# A nanobody on the helix and strands of a methyltransferase-like protein

A phenylalanine on a β-strand lies at the heart of this site, with a helix on one side and loops on the other. It belongs to the target, a phospholipid N-methyltransferase-like protein from Zetaproteobacteria, of which the sequence may be a single domain. The binder is a 126-residue nanobody. All structures are predicted, and every outcome comes from comparing computed interfaces, with nothing measured.

Target: MVGLLPLETEVVVEFGAGTGPMTKALLDTGFSPDNLYVFELSEQLCLHLKNRFPAVHVINASAADIMDLDRKVCAIISSLPLKSIPDATVSEILAAAQKKLRPGGYFVQFTYDLIRYHEVFDVGFRHVSKHVVWANLPPARIDIFQKI

Starting nanobody: EVQLVESGGGVVQPGGSLRLSCAASGFISDVDFNYWYRQAAGIERELIASIIIGVLPRYVDSVKGRFTISRDNSENTMYLQMNSLRAEDTGLYYCARKDLTYLGGEFYDSNDELYWGQGTLVTVSS

Structure prediction before any mutation:
Amino acid sequence: MVGLLPLETEVVVEFGAGTGPMTKALLDTGFSPDNLYVFELSEQLCLHLKNRFPAVHVINASAADIMDLDRKVCAIISSLPLKSIPDATVSEILAAAQKKLRPGGYFVQFTYDLIRYHEVFDVGFRHVSKHVVWANLPPARIDIFQKI
Amino acid sequence: EVQLVESGGGVVQPGGSLRLSCAASGFISDVDFNYWYRQAAGIERELIASIIIGVLPRYVDSVKGRFTISRDNSENTMYLQMNSLRAEDTGLYYCARKDLTYLGGEFYDSNDELYWGQGTLVTVSS
């Protein structure tokens, strides 16, 4: 062990990992793979992620299933296309995320909606920052919320 | 292409403090991962602190509680505040950075390797 143990019992969760560049970047910061959870709906991507990161918890399920996680969550990094997901499902996912995040934990959302963020974040969260990446094509928005 | 320049190294007495800076120039991506490494004589470079998207700092046990990593969003500059310095903290300190691109709802790593600074020397001696 090289002394890079993360927050002991707390985990980082990724919603929508794709082929795993964010997952790899998280591991490169010294996170134990046992403290990384990835929710991904695509079975094919989950198989790829499991092969690439055999010690990471790759869960082929809705991000709402974070409710079933028996670990304290310090951060959620999400690239879910909230505008493309049915409203009821988005509400379920975000309510689950809010409940599972510890107080002071972060929710980081990546989106192409440059003007708005989901209204669920108006209650129980503090909007820490908004960053628009104009060089991106199309321009992207990064919102960082902190659970109160 | 990103260039990193460290500054703030120097000579300090045990128990003293230093603040290292790492200024990034060039194209800055959507998602940044910032690192501090150090290299003592005869030892391989070791990761000692990192910060994810400016909000998730992480530290090795030997520096936890003494060192604080932070990022200034407006200047693309990362810092390492080093307090309660000890002789074993002596070494070359390197900043490093990885940027991910967010495109089409996916993250991409356009460069498989970290960008590195040239290093700044910290000497803790009585």
């Amino acid at each position: 062990m090289v002394g890079l143990l993360p927050l002991e019992t707390e985990v980082v969760v990724e919603f929508g990992a794709g082929t795993g560049p964010m997952t790899k970047a998280l591991l490169d910061t010294g996170f134990s793979p046992d403290n990384l959870y990835v929710f991904e709906l695509s079975e094919q991507l989950c198989l790829h992620l499991k092969n690439r990161f055999p010690a990471v918890h790759v869960i082929n399920a809705s991000a709402a299933d974070i409710m079933d996680l028996d670990r304290k969550v310090c951060a959620i990094i999400s690239s879910l296309p909230l505008k493309s997901i049915p409203d009821a499902t988005v509400s379920e996912i975000l309510a689950a995320a809010q409940k599972k995040l510890r107080p002071g934990g972060y929710f980081v959302q990546f989106t192409y909606d440059l003007i708005r963020y989901h209204e669920v974040f108006d209650v129980g969260f503090r909007h820490v920052s908004k960053h628009v990446v104009w060089a991106n094509l199309p321009p992207a928005r990064i919102d960082i919320f902190q659970k109160i | 292409e990103v260039q990193l320049v460290e500054s703030g190294g120097g000579v300090v007495q045990p128990g003293g403090s230093l603040r290292l800076s790492c200024a990034a120039s060039g194209f800055i991506s959507d998602v940044d991962f910032n690192y501090w490494y150090r290299q003592a004589a005869g030892i391989e470079r070791e990761l000692i602190a990192s910060i994810i998207i400016g909000v998730l700092p992480r530290y090795v046990d030997s520096v936890k509680g003494r060192f604080t990593i932070s990022r200034d969003n407006s200047e693309n500059t990362m810092y390492l505040q080093m307090n309660s310095l000890r002789a074993e903290d002596t070494g070359l300190y390197y900043c490093a950075r990885k940027d991910l691109t967010y495109l089409g709802g996916e993250f991409y790593d356009s460069n498989d390797e970290l960008y590195w600074g040239q290093g700044t020397l910290v000497t803790v001696s009585s």

Numbering runs sequentially along each chain and follows no antibody scheme. Each mutant is made from, and compared with, the reference, meaning the best design so far.

## CDR3 at the centre, CDR2 at the rim

The mutant combining L56I in CDR2 with T101S, Y102E and F107L in CDR3 is a large predicted regression from the starting design. In the reference, binder residues Y102 and F107 both rest on target S79 and F110. The mutant cannot be placed reliably. Losing both rings while adding a charge is a plausible cause, but no substitution is isolated.

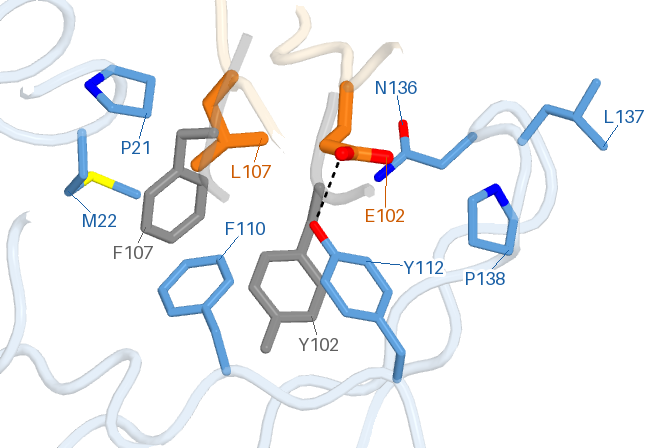
Y102E and F107L near target M22, F110 and Y112, with old side chains gray, new ones orange and target residues blue. Here and below, any dashes link polar atoms that lie close in one sampled model; the text follows the consensus of the predictions, so the two can differ.

With Y102W, the binder is predicted to grip about as well as before. Tryptophan covers the same target patch of S79, F110, T111, Y112 and A140, but lacks tyrosine's hydrogen bond to the F110 backbone. Its broader ring may compensate. The reference keeps tyrosine.

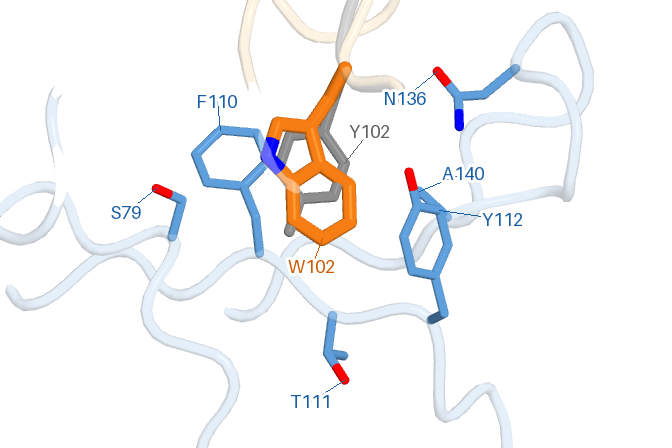
Y102W among target S79, F110, Y112 and A140.

What R58K in CDR2 does to predicted binding is leave it as is. Lysine stays against target F31, trades P6 for G30 and forms a salt bridge with E10. Some packing on the target helix is lost elsewhere, and the substitution is set aside.

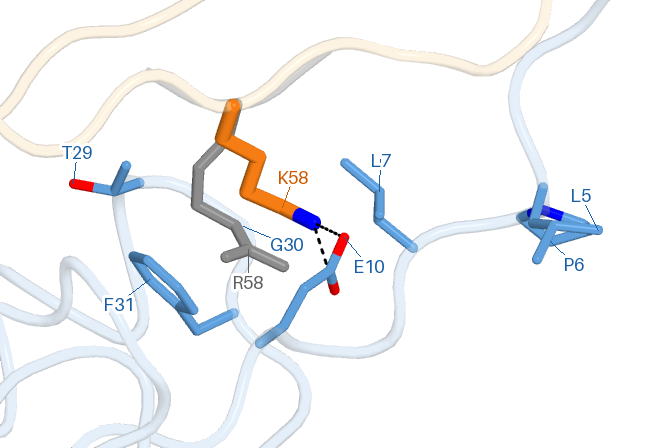
R58K beside target P6, E10, G30 and F31.

I53T in CDR2, together with L100I, G104D and F107R in CDR3, is expected to weaken binding greatly. No dependable pose emerges. The reference lays L100 and F107 against target M22, so new charges may suit this nonpolar area poorly, though the blame cannot be apportioned.

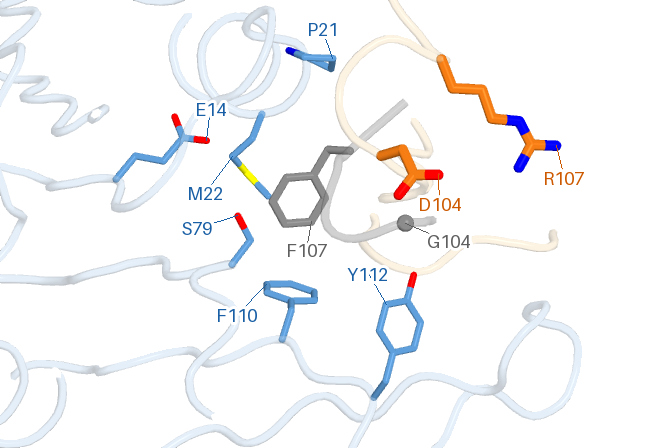
F107R and G104D, laid onto the earlier design's pose, near target M22, F110 and Y112.

F107V, applied alone, yields a looser binder in the prediction. Valine still meets target M22 and F110 but falls short of S79. Hydrophobicity alone seems insufficient here without the reach of a ring.

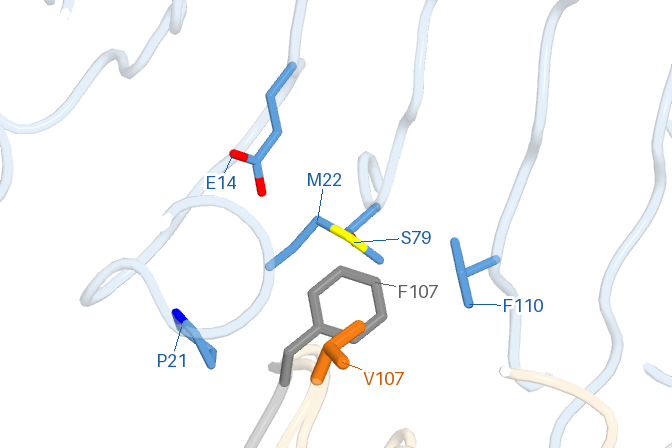
F107V facing target M22, S79 and F110.

## CDR1 and CDR3 across the strands

D30I in CDR1 is a predicted improvement and becomes the reference. Aspartate lies only against target V133, whereas isoleucine also reaches F110, A140, R141 and I142. A branched hydrocarbon probably suits this largely nonpolar surface better than a carboxylate, which is costly to strip of water.

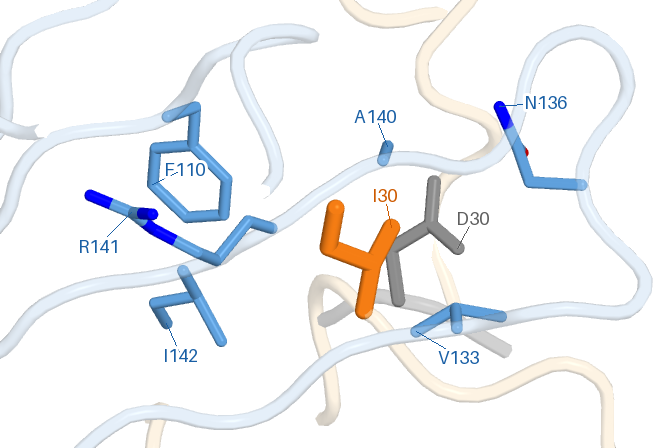
D30I against target F110, V133, A140 and I142.

With Y102V and G105I in CDR3, the modelled grip is far worse. Valine retains only target Y112, giving up the packing on F110 and A140 and the hydrogen bonds to F110 and N136. Isoleucine loses the glycine backbone's bond to target Y112. Either loss could contribute.

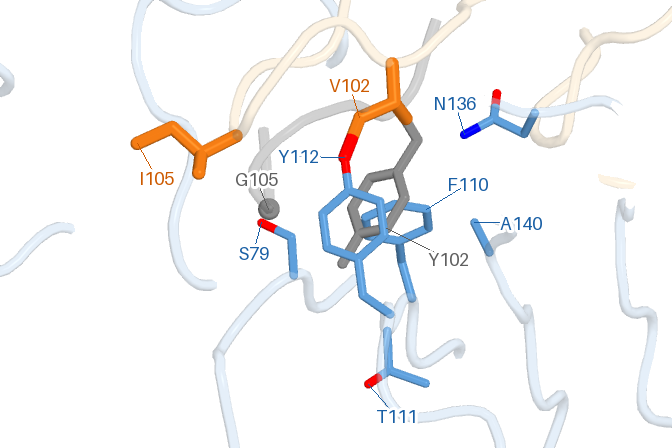
Y102V and G105I near target F110, Y112 and N136.

What P57R in CDR2 and Y102W do to predicted binding is strengthen it, and both are carried forward. Proline has no lasting contact, while the arginine backbone hydrogen-bonds to target T9, perhaps helped by the amide hydrogen that proline lacks. Tryptophan adds target S79 and T111 to the surface that tyrosine covers in this background.

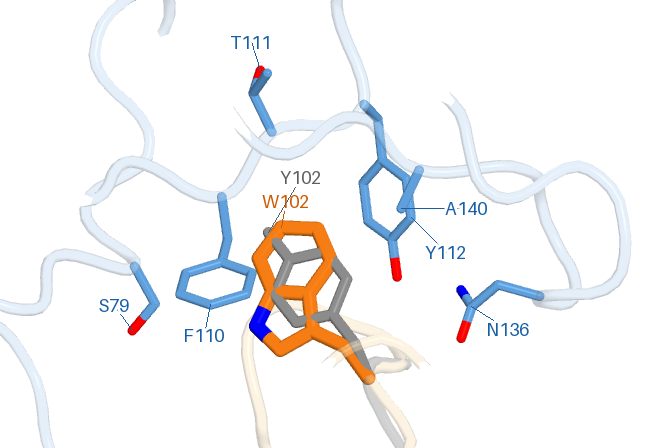
Y102W against target S79, F110, T111 and Y112.

The reversion W102Y, paired with L103V, is expected to leave binding as is. Tyrosine occupies the same patch as tryptophan, and binder residue 103 only grazes target Y112 and L137 in either form. The rings again appear interchangeable, which suggests that P57R supplies the preceding gain. The reference keeps W102 and L103.

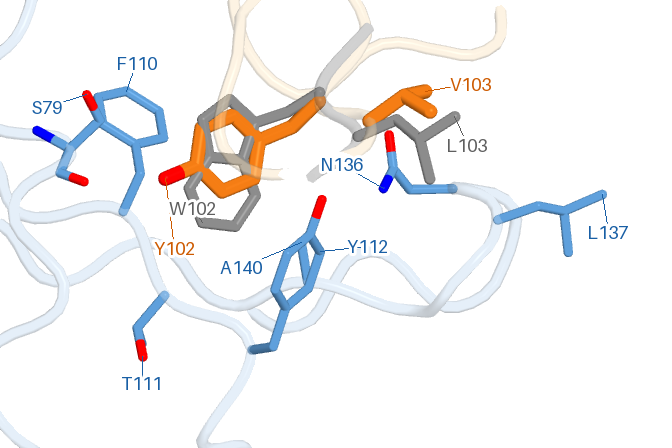
W102Y and L103V near target F110, Y112 and L137.

## The CDR2 edge and the helix flank

L56S and R57T, applied to CDR2, yield a far looser predicted binder. Leucine nestles against target T9 and A75, whereas serine merely brushes V12. Threonine loses the backbone bonds to T9 although it has an amide hydrogen, so these bonds may depend on the neighbouring leucine or on arginine itself.

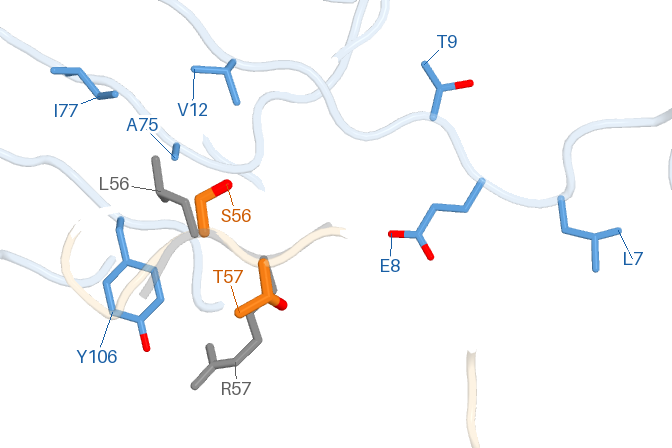
L56S and R57T beside target T9, V12, A75 and Y106.

K98R in CDR3 brings no predicted change and is not adopted on its own. Lysine scarcely reaches target A25, while arginine lies along A25 and forms a salt bridge with D28. It also approaches the positive target K24, which may cancel the benefit.

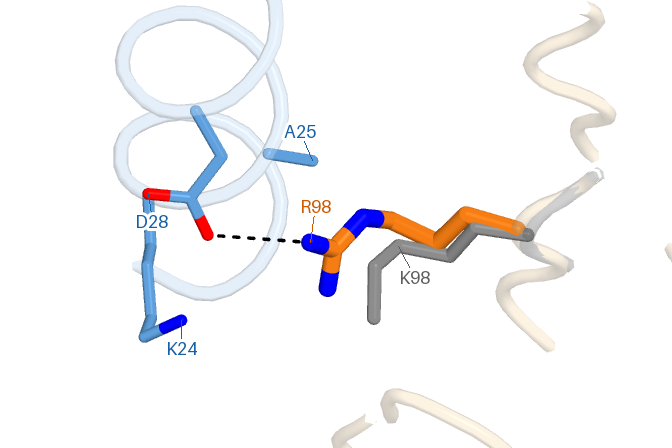
K98R beside target K24, A25 and D28.

With R58K, K98R, L103V and D112G together, the binder is predicted to grip better, and this mutant becomes the reference. R98 again pairs with target D28, K58 rests on target G30 and F31, and V103 remains peripheral. Binder position 112, in CDR3, has no stable contact before or after. Elsewhere in that loop, G105, E106 and F107 gain contacts with target Y112, G18 and P21, respectively. The first three substitutions appear in earlier neutral mutants, so glycine may let the loop settle, but a joint effect is equally possible.

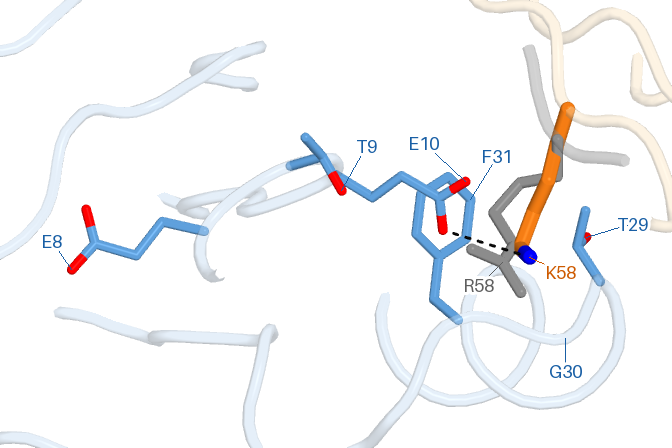
R58K near target E10, G30 and F31.

## CDR3 between helix and sheet

What L100F and F107V do to modelled binding is weaken it. F100 extends from target M22 onto P21 and A25, but V107 withdraws from M22 and F110, keeping only P21. As F107V is also unfavourable alone, a ring at position 100 apparently cannot replace the one at 107.

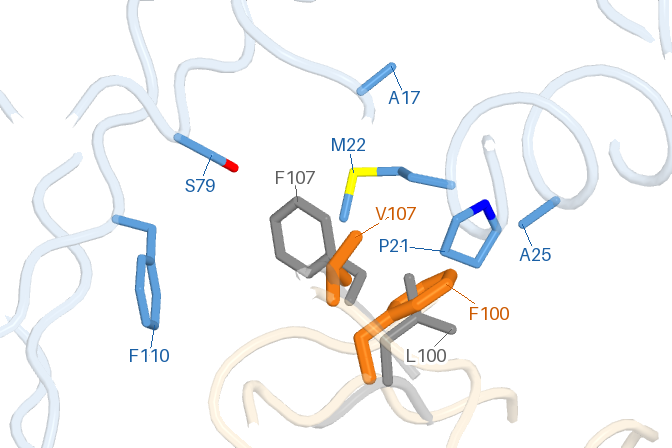
F107V and L100F around target P21, M22, A25 and F110.

G105A is expected to leave binding as is. The backbone hydrogen bond to target Y112 disappears, while binder E106 gains contact with target P21. That bond seems dispensable, although the reference keeps glycine.

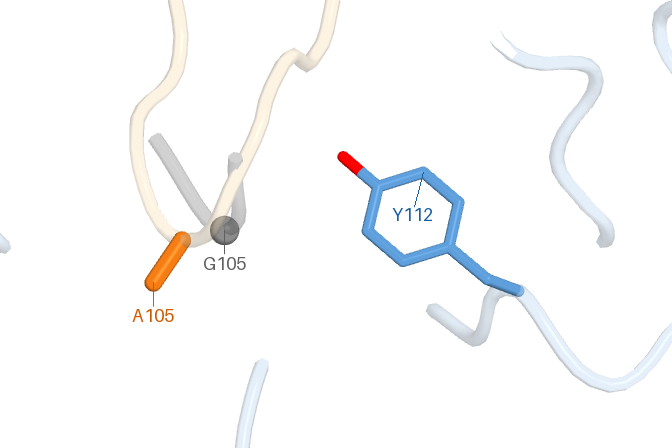
G105A beside target Y112.

S29L, V55L, W102L and F107W, applied across the three CDRs, yield a far looser binder in the prediction. Positions 29 and 55 keep their partners, and W107 adds target S79. L102, however, holds only target Y112 and vacates the rest of its patch. This echoes the valine mutant and points to the missing ring at 102, without isolating it.

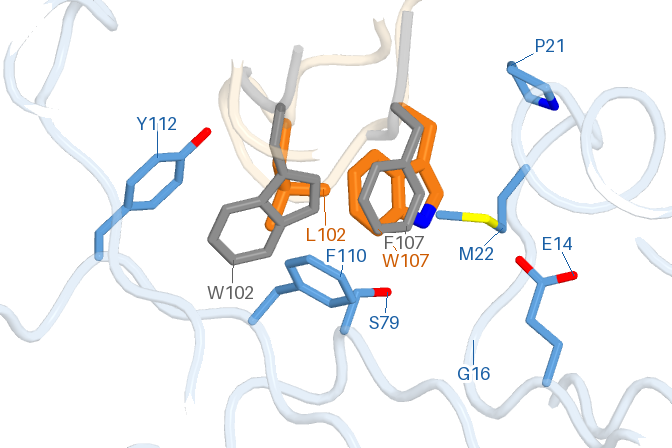
W102L and F107W near target M22, S79, F110 and Y112.

## CDR1 from helix to outer loop

V31S with F33Y in CDR1 is a predicted regression. Serine keeps target F110 but loses M22, and tyrosine keeps A25 but loses M22 and L26. Both bring hydroxyls to a nonpolar helix face, a likely mismatch, though their shares are unknown.

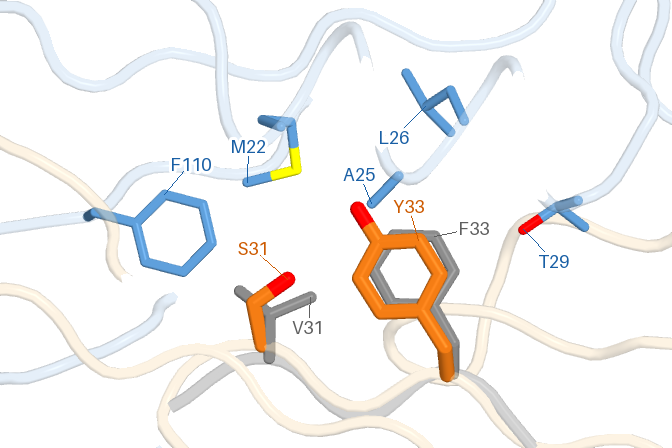
F33Y and V31S against target M22, A25, L26 and F110.

With I28L in CDR1, the computed grip is about the same. Leucine leaves target A135 and only skims V133, suggesting that this outer contact matters little. Isoleucine stays.

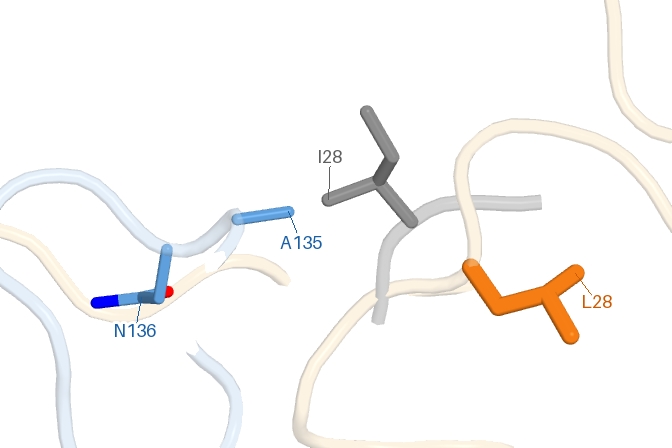
I28L near target A135 and N136.

## The whole interface

The best design carries D30I, P57R, R58K, K98R, Y102W, L103V and D112G. It is predicted to bind far better than the start, and its interface is modelled with confidence.

Final nanobody: EVQLVESGGGVVQPGGSLRLSCAASGFISIVDFNYWYRQAAGIERELIASIIIGVLRKYVDSVKGRFTISRDNSENTMYLQMNSLRAEDTGLYYCARRDLTWVGGEFYDSNGELYWGQGTLVTVSS

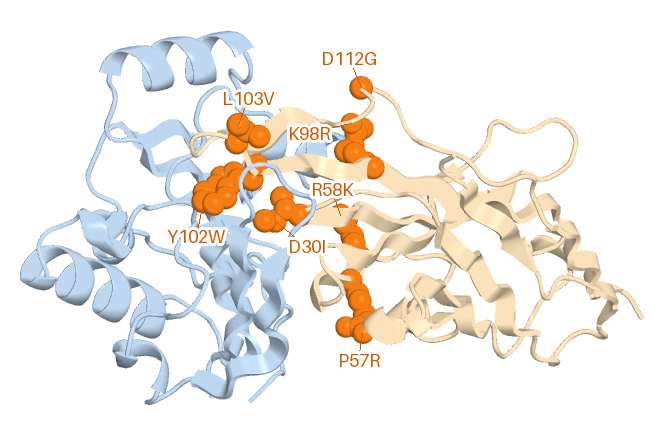
The final complex, with the target pale blue, the binder pale orange and side chains that differ from the start as orange spheres.

The predictions favor a nonpolar cover over target F110 and M22. In CDR3 this means a large aromatic at 102, either tyrosine or tryptophan, and phenylalanine over valine at 107. In CDR1 it means isoleucine at 30 on the strands, with V31 and F33 against the helix.

At the edge, they favor binder L56 against target A75 and Y106, and arginine over proline at 57, although its bonds to target T9 are not evident in the final model. Salt bridges from binder positions 58 and 98 bring no predicted gain alone; K58 and R98 enter only alongside V103 and G112. The changes to avoid, judging mostly from combined substitutions, are aliphatic or charged replacements for the central rings and polar groups at binder positions 31, 33 and 56.